Target, a BRCT domain-containing protein from a Dehalococcoidia bacterium: MAEKVETEKLPLAGKEFVITGRLESLSRQEAEEKIKALGGTAKDNVTKKTTYLVRGADPGGTKLVKAQELGTPQIDEKELLRILEGKS

Starting nanobody, numbered sequentially along the chain: QVQLQESGGGLVQAGGSLRLSCAASGNIFSLDVMGWYRQAPGKEREFVAAISRSGITNYADSVKGRFTISRDNAKNTVYLQMNSLKPEDTAVYYCASDMDSYWGQGTQVTVSS

Folding the sequences together gives this model.
Amino acid sequence: MAEKVETEKLPLAGKEFVITGRLESLSRQEAEEKIKALGGTAKDNVTKKTTYLVRGADPGGTKLVKAQELGTPQIDEKELLRILEGKS
Amino acid sequence: QVQLQESGGGLVQAGGSLRLSCAASGNIFSLDVMGWYRQAPGKEREFVAAISRSGITNYADSVKGRFTISRDNAKNTVYLQMNSLKPEDTAVYYCASDMDSYWGQGTQVTVSS
């Protein structure tokens, strides 16, 4: 068992997010900054490494199709905010 | 790089049908998801439909049941069958691929009443 003490202590360490569509409670940039502050990463493209696709309003359909093909979990903005405010 | 060429646009009466094609050429082995967006004058570009290489599809609510996206992987071509066309479908239709990294030049679809 390999131990990754530094990165695994942050709540979103090892988590990769892709945001598609418009968020209502915060800007896309604000969401990405909050993700990074918690140790996560934000990317523009869905890959096998993507942890969550965050669906805003009027999401880009090509990213949705890619997420469906790869089995990437999709969350909405409310779920994202809960994660960013989370109790971990 | 990848080039996308749309065809099949034109003028059609309301209730009619059109079939759009988008042929991809160049470094096509990087292509996975292809799709269609549209933009009417004075409006923002909106998603219409997308399809993956394996056939997974997604449609905007405004076109579900009327439009069908399909692809021929051997020809690297994506099709949009548009049925029951309405004047509000009037727009320039753009083909896009690789999660919106490549775009065609657009083809005009005009639906008259």

All structures and binding outcomes described here were predicted by computation, and none was measured.

## Candidate 1: D32E/V33A

The binding call for D32E/V33A was no predicted change from the parent, the best design so far. In CDR1, D32 had formed a salt bridge with target K66, whereas E32 merely rested against it. V33 had contacted target T62, V65 and K66, but the smaller alanine reached only T62. Binder M99 also lost contacts, while binder D98 paired with K66 and S52 met V65, perhaps in compensation. Neither edit was kept.

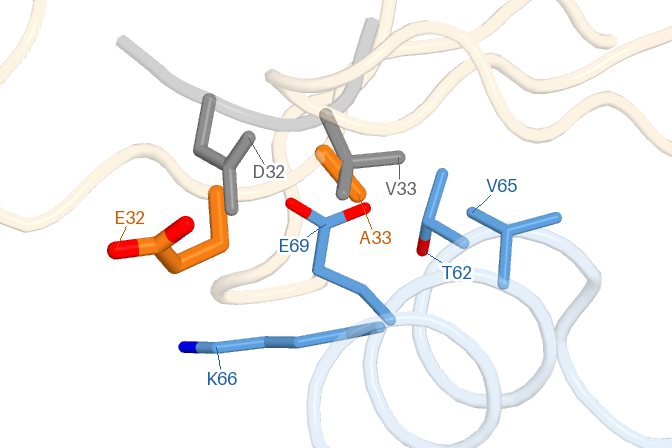
D32E/V33A beside target T62, V65, K66 and E69, with old side chains in gray, new ones in orange and target residues in blue. Here and below, any dashes link polar atoms that lie close in one sampled model; the text follows the consensus of the predictions, so the two can differ.

## Candidate 2: D98N

With D98N, the predicted hold on the target loosened, and the edit was dropped. D98, in CDR3, had made no lasting contact, and the variant could not be placed with confidence. The edit removed a negative charge, but the contacts did not explain the loss.

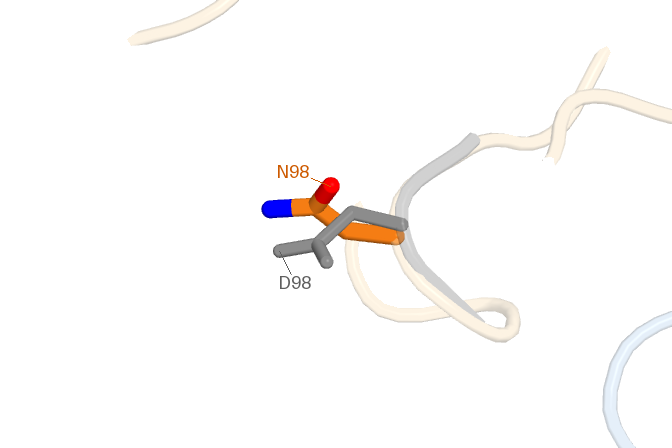
D98N, with no target residue near enough to be drawn.

## Candidate 3: A50G

Under A50G, interaction with the target was predicted to be disfavoured. The methyl group of A50, in CDR2, had lain against target T62, and the glycine variant had no reliable binding mode. Removing the methyl may have left a gap and made the backbone more flexible. Alanine was retained.

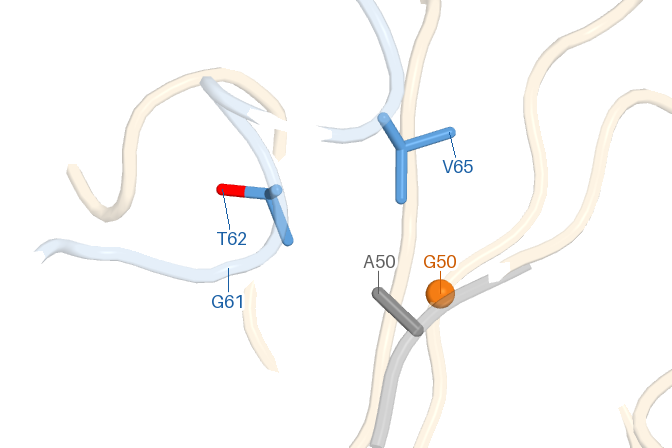
A50G near target G61, T62 and V65.

## Candidate 4: V33L/T57I

V33L/T57I looked, in prediction, like a worse binder than the parent and was discarded. V33 had sat against target T62, V65 and K66, while T57, in CDR2, only grazed V65 and Q68. No dependable complex emerged. Leucine may have been too long for the space valine filled, although the two edits were not separated.

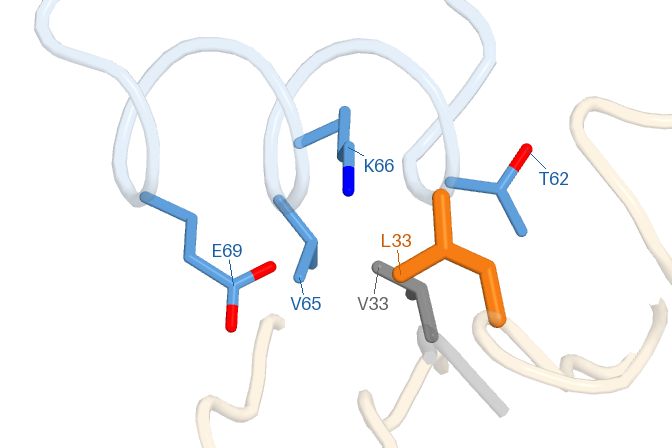
V33L beside target T62, V65, K66 and E69.

## Candidate 5: M99Q/S101R

Upon M99Q/S101R, the complex was predicted to form more readily, and this candidate became the parent. In CDR3, Q99 preserved the contacts of methionine with target N45, V46, K63 and K66. It added a hydrogen bond to the V46 backbone and another from its own backbone to K63. Glutamine has similar reach but a polar tip, which plausibly suited this site. Position 101 made no persistent contact as either residue, though a contribution from arginine could not be excluded.

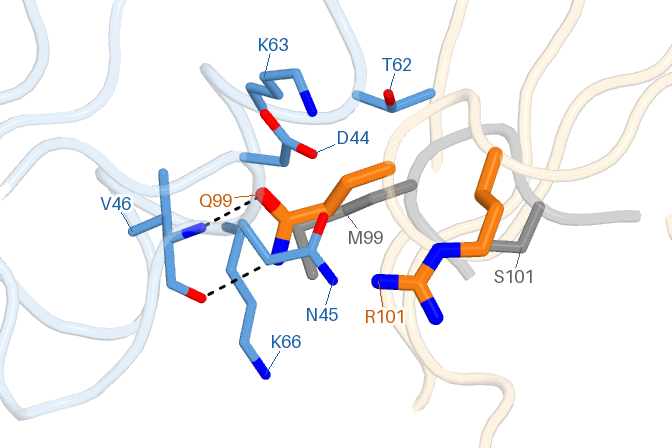
M99Q/S101R with target D44, N45, V46, T62, K63 and K66.

## Candidate 6: L31V/N58L

The computed binding call for L31V/N58L was a gain, and both edits were carried forward. Binder N58, in CDR2, had only brushed target G61, L64 and V65, whereas leucine settled against all three. Covering this nonpolar face of the helix was a likely source of the gain, although the edit was not tested alone. Position 31, in CDR1, had no regular contact before or after.

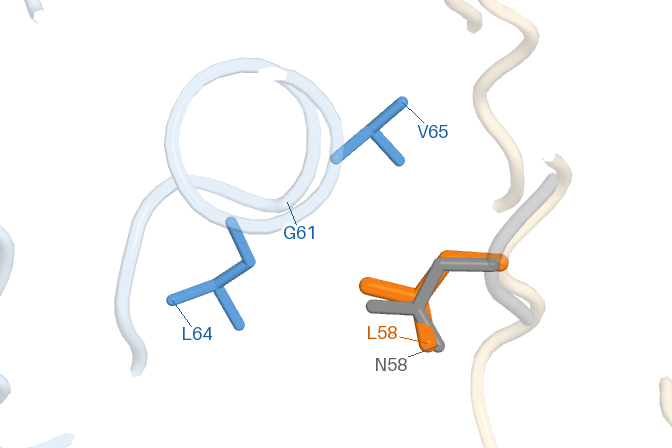
N58L beside target G61, L64 and V65.

## Candidate 7: S52F/S54Q/D100T

With S52F/S54Q/D100T, the modelled hold loosened sharply, and the parent stood. The CDR2 serines had both hydrogen-bonded to target E69, and D100, in CDR3, to target T62. The variant had no credible placement. Phenylalanine cannot donate a side-chain hydrogen bond and threonine lacks the charge of aspartate, but no single edit could be blamed.

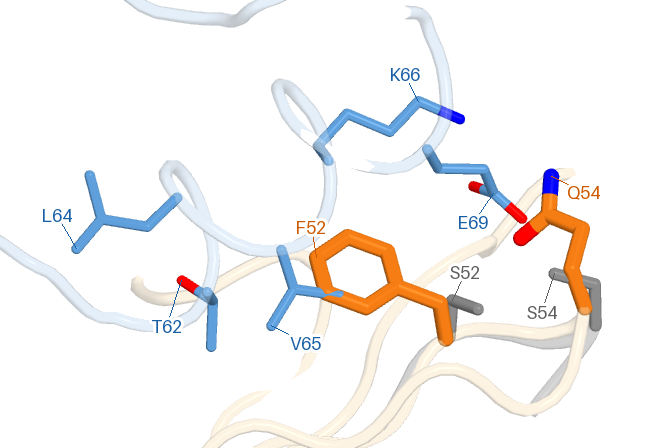
S52F/S54Q laid onto the parent's pose, with target T62, L64, V65, K66 and E69.

## Candidate 8: D32N/I56V

Under D32N/I56V, the predicted interaction was disfavoured, and neither edit was adopted. N32 hydrogen-bonded to target E69, relieving the nearness of two acids, but gave up the salt bridge with K66. In CDR2, V56 kept the contacts of isoleucine with target V65 and Q68 but fell short of E69, and binder L58 lost touch with G61. Together these losses apparently outweighed the new bond.

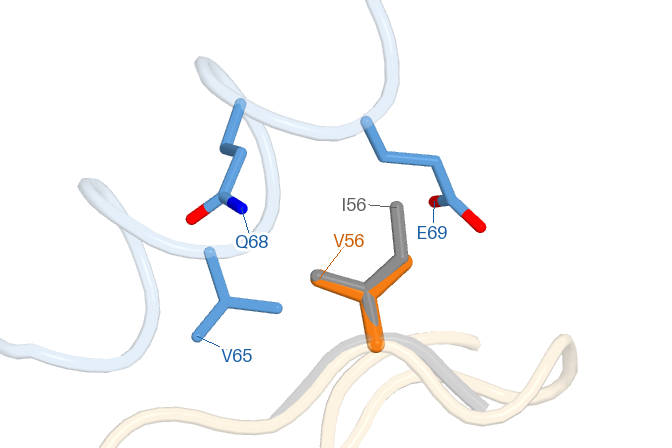
I56V beside target V65, Q68 and E69.

## Candidate 9: S54R/L58F/D100V

S54R/L58F/D100V looked like a far worse binder in prediction and was set aside. It replaced the binder's hydrogen-bonding partners for target E69 and T62 at positions 54 and 100, along with the leucine covering G61, L64 and V65. The resulting arrangement was too uncertain to interpret. Valine could not reproduce the polar bond of D100, and phenylalanine may have crowded the helix.

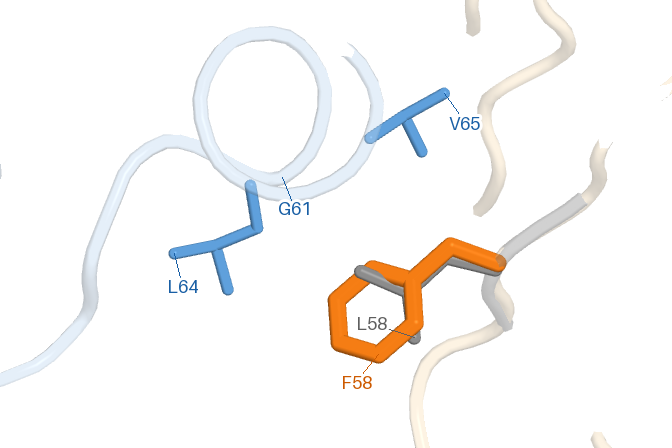
L58F laid onto the parent's pose, with target G61, L64 and V65.

## Candidate 10: S52R/I56M/D100N

Upon S52R/I56M/D100N, the modelled complex formed much less readily, so the parent remained. S52 had bonded to target E69, I56 had covered V65, Q68 and E69, and D100 had bonded to T62. No convincing pose was found. Arginine might complement E69 in charge, but could have been too large here, while asparagine removed the charge beside T62.

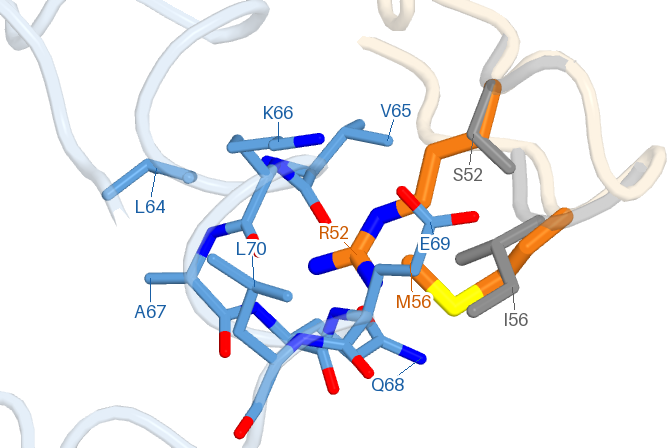
S52R/I56M laid onto the parent's pose, with target L64, V65, K66, A67, Q68, E69 and L70.

## Candidate 11: D32Y/V33N/I51W

The predicted binding call for D32Y/V33N/I51W was a large loss, and it was rejected. Y32 lost the salt bridge to target K66 and found no replacement. N33 only skimmed the surface that valine had covered, and position 51, in CDR2, remained marginal to target V65. Binder L58 also left G61. New contacts from binder S52, S54 and D100 apparently could not offset the weakened grip of CDR1.

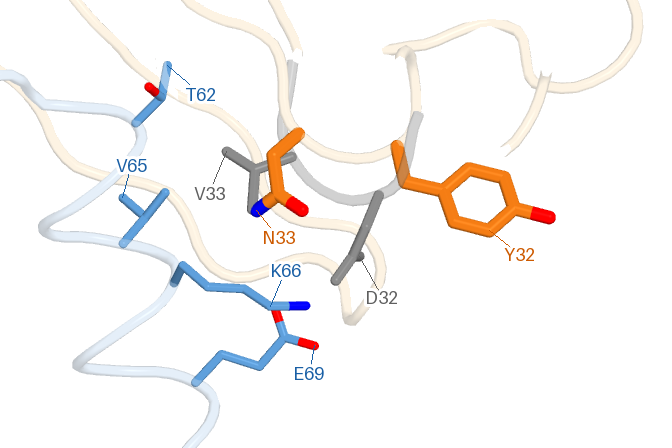
D32Y/V33N beside target T62, V65, K66 and E69.

## Candidate 12: S52T/S54I/D100L

With S52T/S54I/D100L, the computed hold loosened greatly, and the edits were dropped. T52 kept a hydroxyl bonded to target E69 and also lay against V65. I54, however, touched E69 without the hydrogen bond of serine, and L100 scarcely reached T62, to which aspartate had bonded. Exchanging two polar interactions for hydrocarbon was the likeliest cause.

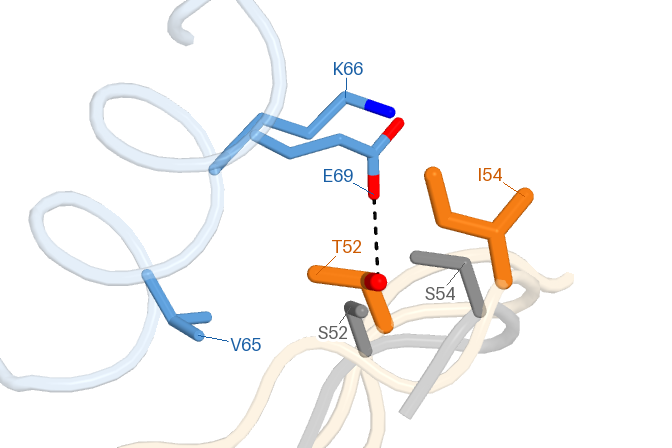
S52T/S54I beside target V65, K66 and E69.

## Candidate 13: D32N/V33L

Under D32N/V33L, interaction was predicted to be strongly disfavoured, and the parent was kept. The edits removed the charge that paired with target K66 and enlarged the side chain facing T62, V65 and K66, leaving no trustworthy complex. Each had appeared in an earlier losing candidate, which suggested, without isolating either, that aspartate and valine suited these positions better.

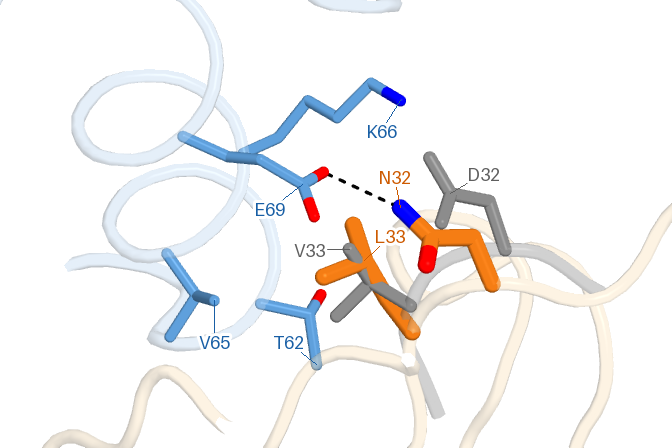
D32N/V33L beside target T62, V65, K66 and E69.

## Candidate 14: I28T/T57I/D98N

I28T/T57I/D98N looked like a better binder in prediction and became the parent. Position 28, in CDR1, made no sustained contact either way, and the faint contacts of T57 with target V65 and of D98 with N45 disappeared. Binder D32 lay more closely against K66, but the contacts otherwise left the gain unexplained. D98N alone, and T57I with V33L, had earlier fared worse, so their effects seemed to depend on the surrounding sequence.

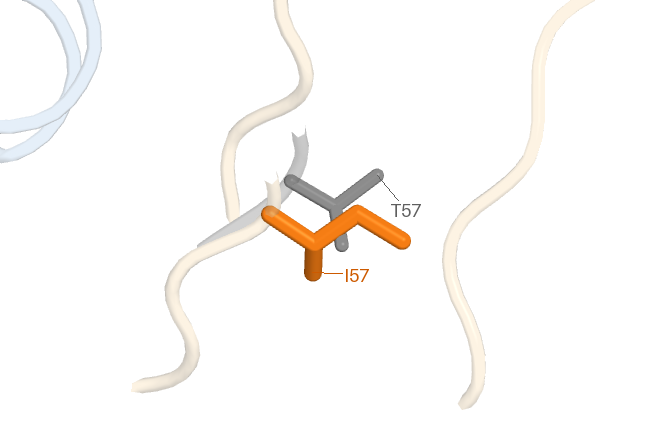
T57I, with no target residue within drawing range.

## Candidate 15: V33E/S54E

Upon V33E/S54E, the complex was predicted to form far less readily, and the pair was discarded. V33 had supplied nonpolar contact with target T62, V65 and K66, and S54 a hydrogen bond to E69. The variant's position on the target was unresolved. Two added carboxylates near E69, with binder D32 already close by, probably introduced repulsion.

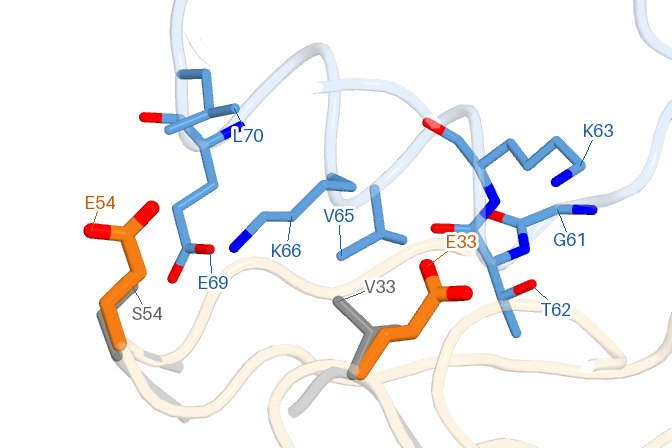
V33E/S54E laid onto the parent's pose, with target G61, T62, K63, V65, K66, E69 and L70.

## Candidate 16: D100E

The computed binding call for D100E was a gain, and the edit was carried forward. Aspartate had hydrogen-bonded only to target T62. Glutamate kept that bond, lay against G60 and T62, bonded to the backbones of G61, T62 and K63, and engaged T62 through its own backbone. These residues begin a helix, where exposed backbone NH groups welcome a negative charge, and the extra methylene probably let the carboxylate cap them. Binder Q99 rearranged its bonds to engage both T62 and K63, while a salt bridge between binder E44 and target R22 was lost.

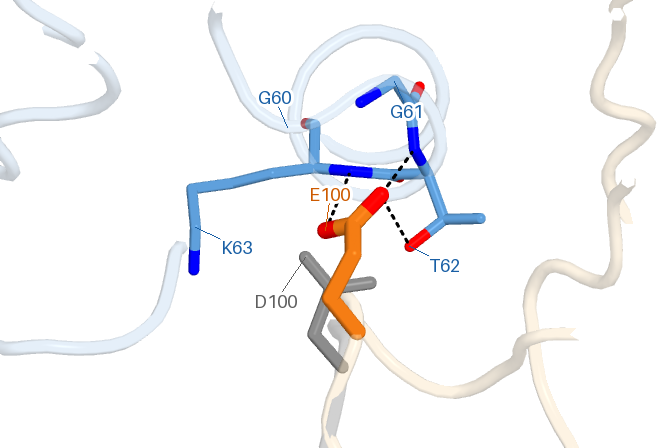
D100E with target G60, G61, T62 and K63.

## Candidate 17: A50S

With A50S, the predicted hold loosened markedly, and alanine was retained. A50 had contacted target T62 and V65. Serine kept T62 and hydrogen-bonded to the G61 backbone, but lost V65. The new bond may not have repaid the cost of burying a hydroxyl. Since glycine had also fared worse, the site appeared to favour a small nonpolar side chain.

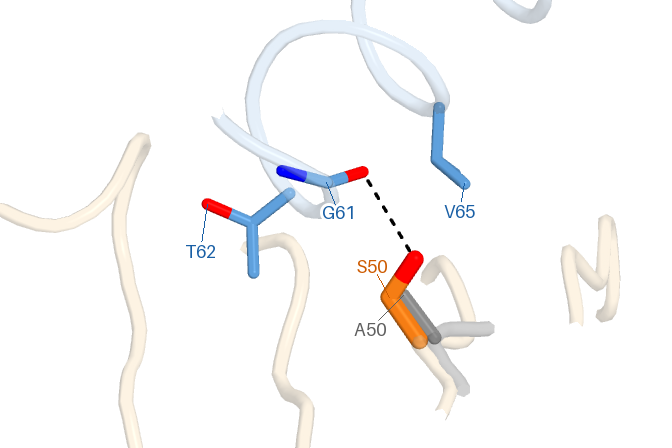
A50S near target G61, T62 and V65.

## Candidate 18: V33Y/S52W

Under V33Y/S52W, the modelled interaction was heavily disfavoured, and neither edit was kept. V33 had fitted against target T62, V65 and K66, and S52 had bonded to E69. With aromatic rings at both positions, no reliable pose remained, plausibly because their bulk held the binder away from the helix.

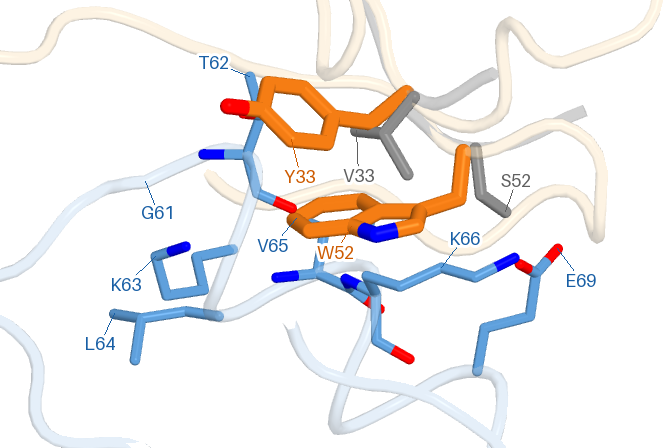
V33Y/S52W laid onto the parent's pose, with target G61, T62, K63, L64, V65, K66 and E69.

## The final design

Candidate 16 was the best overall, carrying I28T/L31V/T57I/N58L/D98N/M99Q/D100E/S101R. It was predicted to bind far better than the starting nanobody, through a confidently modelled interface.

Final sequence: QVQLQESGGGLVQAGGSLRLSCAASGNTFSVDVMGWYRQAPGKEREFVAAISRSGIILYADSVKGRFTISRDNAKNTVYLQMNSLKPEDTAVYYCASNQERYWGQGTQVTVSS

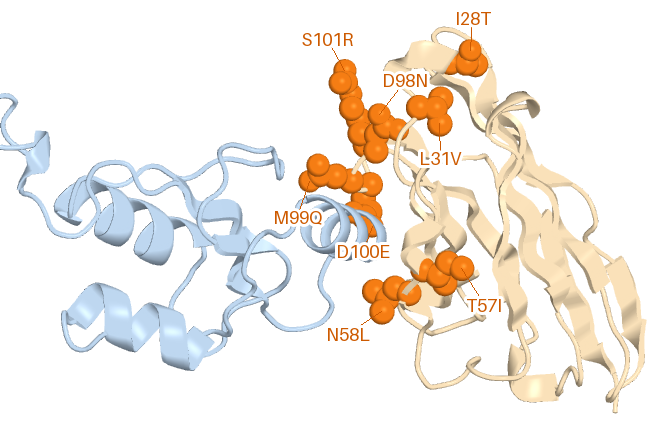
The whole final complex, with the target in pale blue, the binder in pale orange and side chains differing from the start as orange spheres.

## What the target asked of a binder

The predictions favoured a binder fitted closely along the target helix from G61 to E69. At its start, they preferred glutamate at binder position 100 to cap the backbone, with Q99 bonding to the neighbouring V46 loop. Along its face, they favoured compact nonpolar side chains: V33 and A50 against T62 and V65, I56 against V65, Q68 and E69, and L58 against L64 and V65. Framework Y37 and F47 met target G61 but were never varied. Towards the far end, binder D32 paired with K66, and the small hydroxyl-bearing S52 and S54 bonded to E69.

The predictions argued against glycine or serine at binder position 50, bulky or polar replacements at 33, large side chains at 52, loss of the acid at 32 or 100, and further negative charge near target E69. Only the preferences for A50 and for glutamate over aspartate at 100 rested on single edits, and the rest were inferred from edits made together.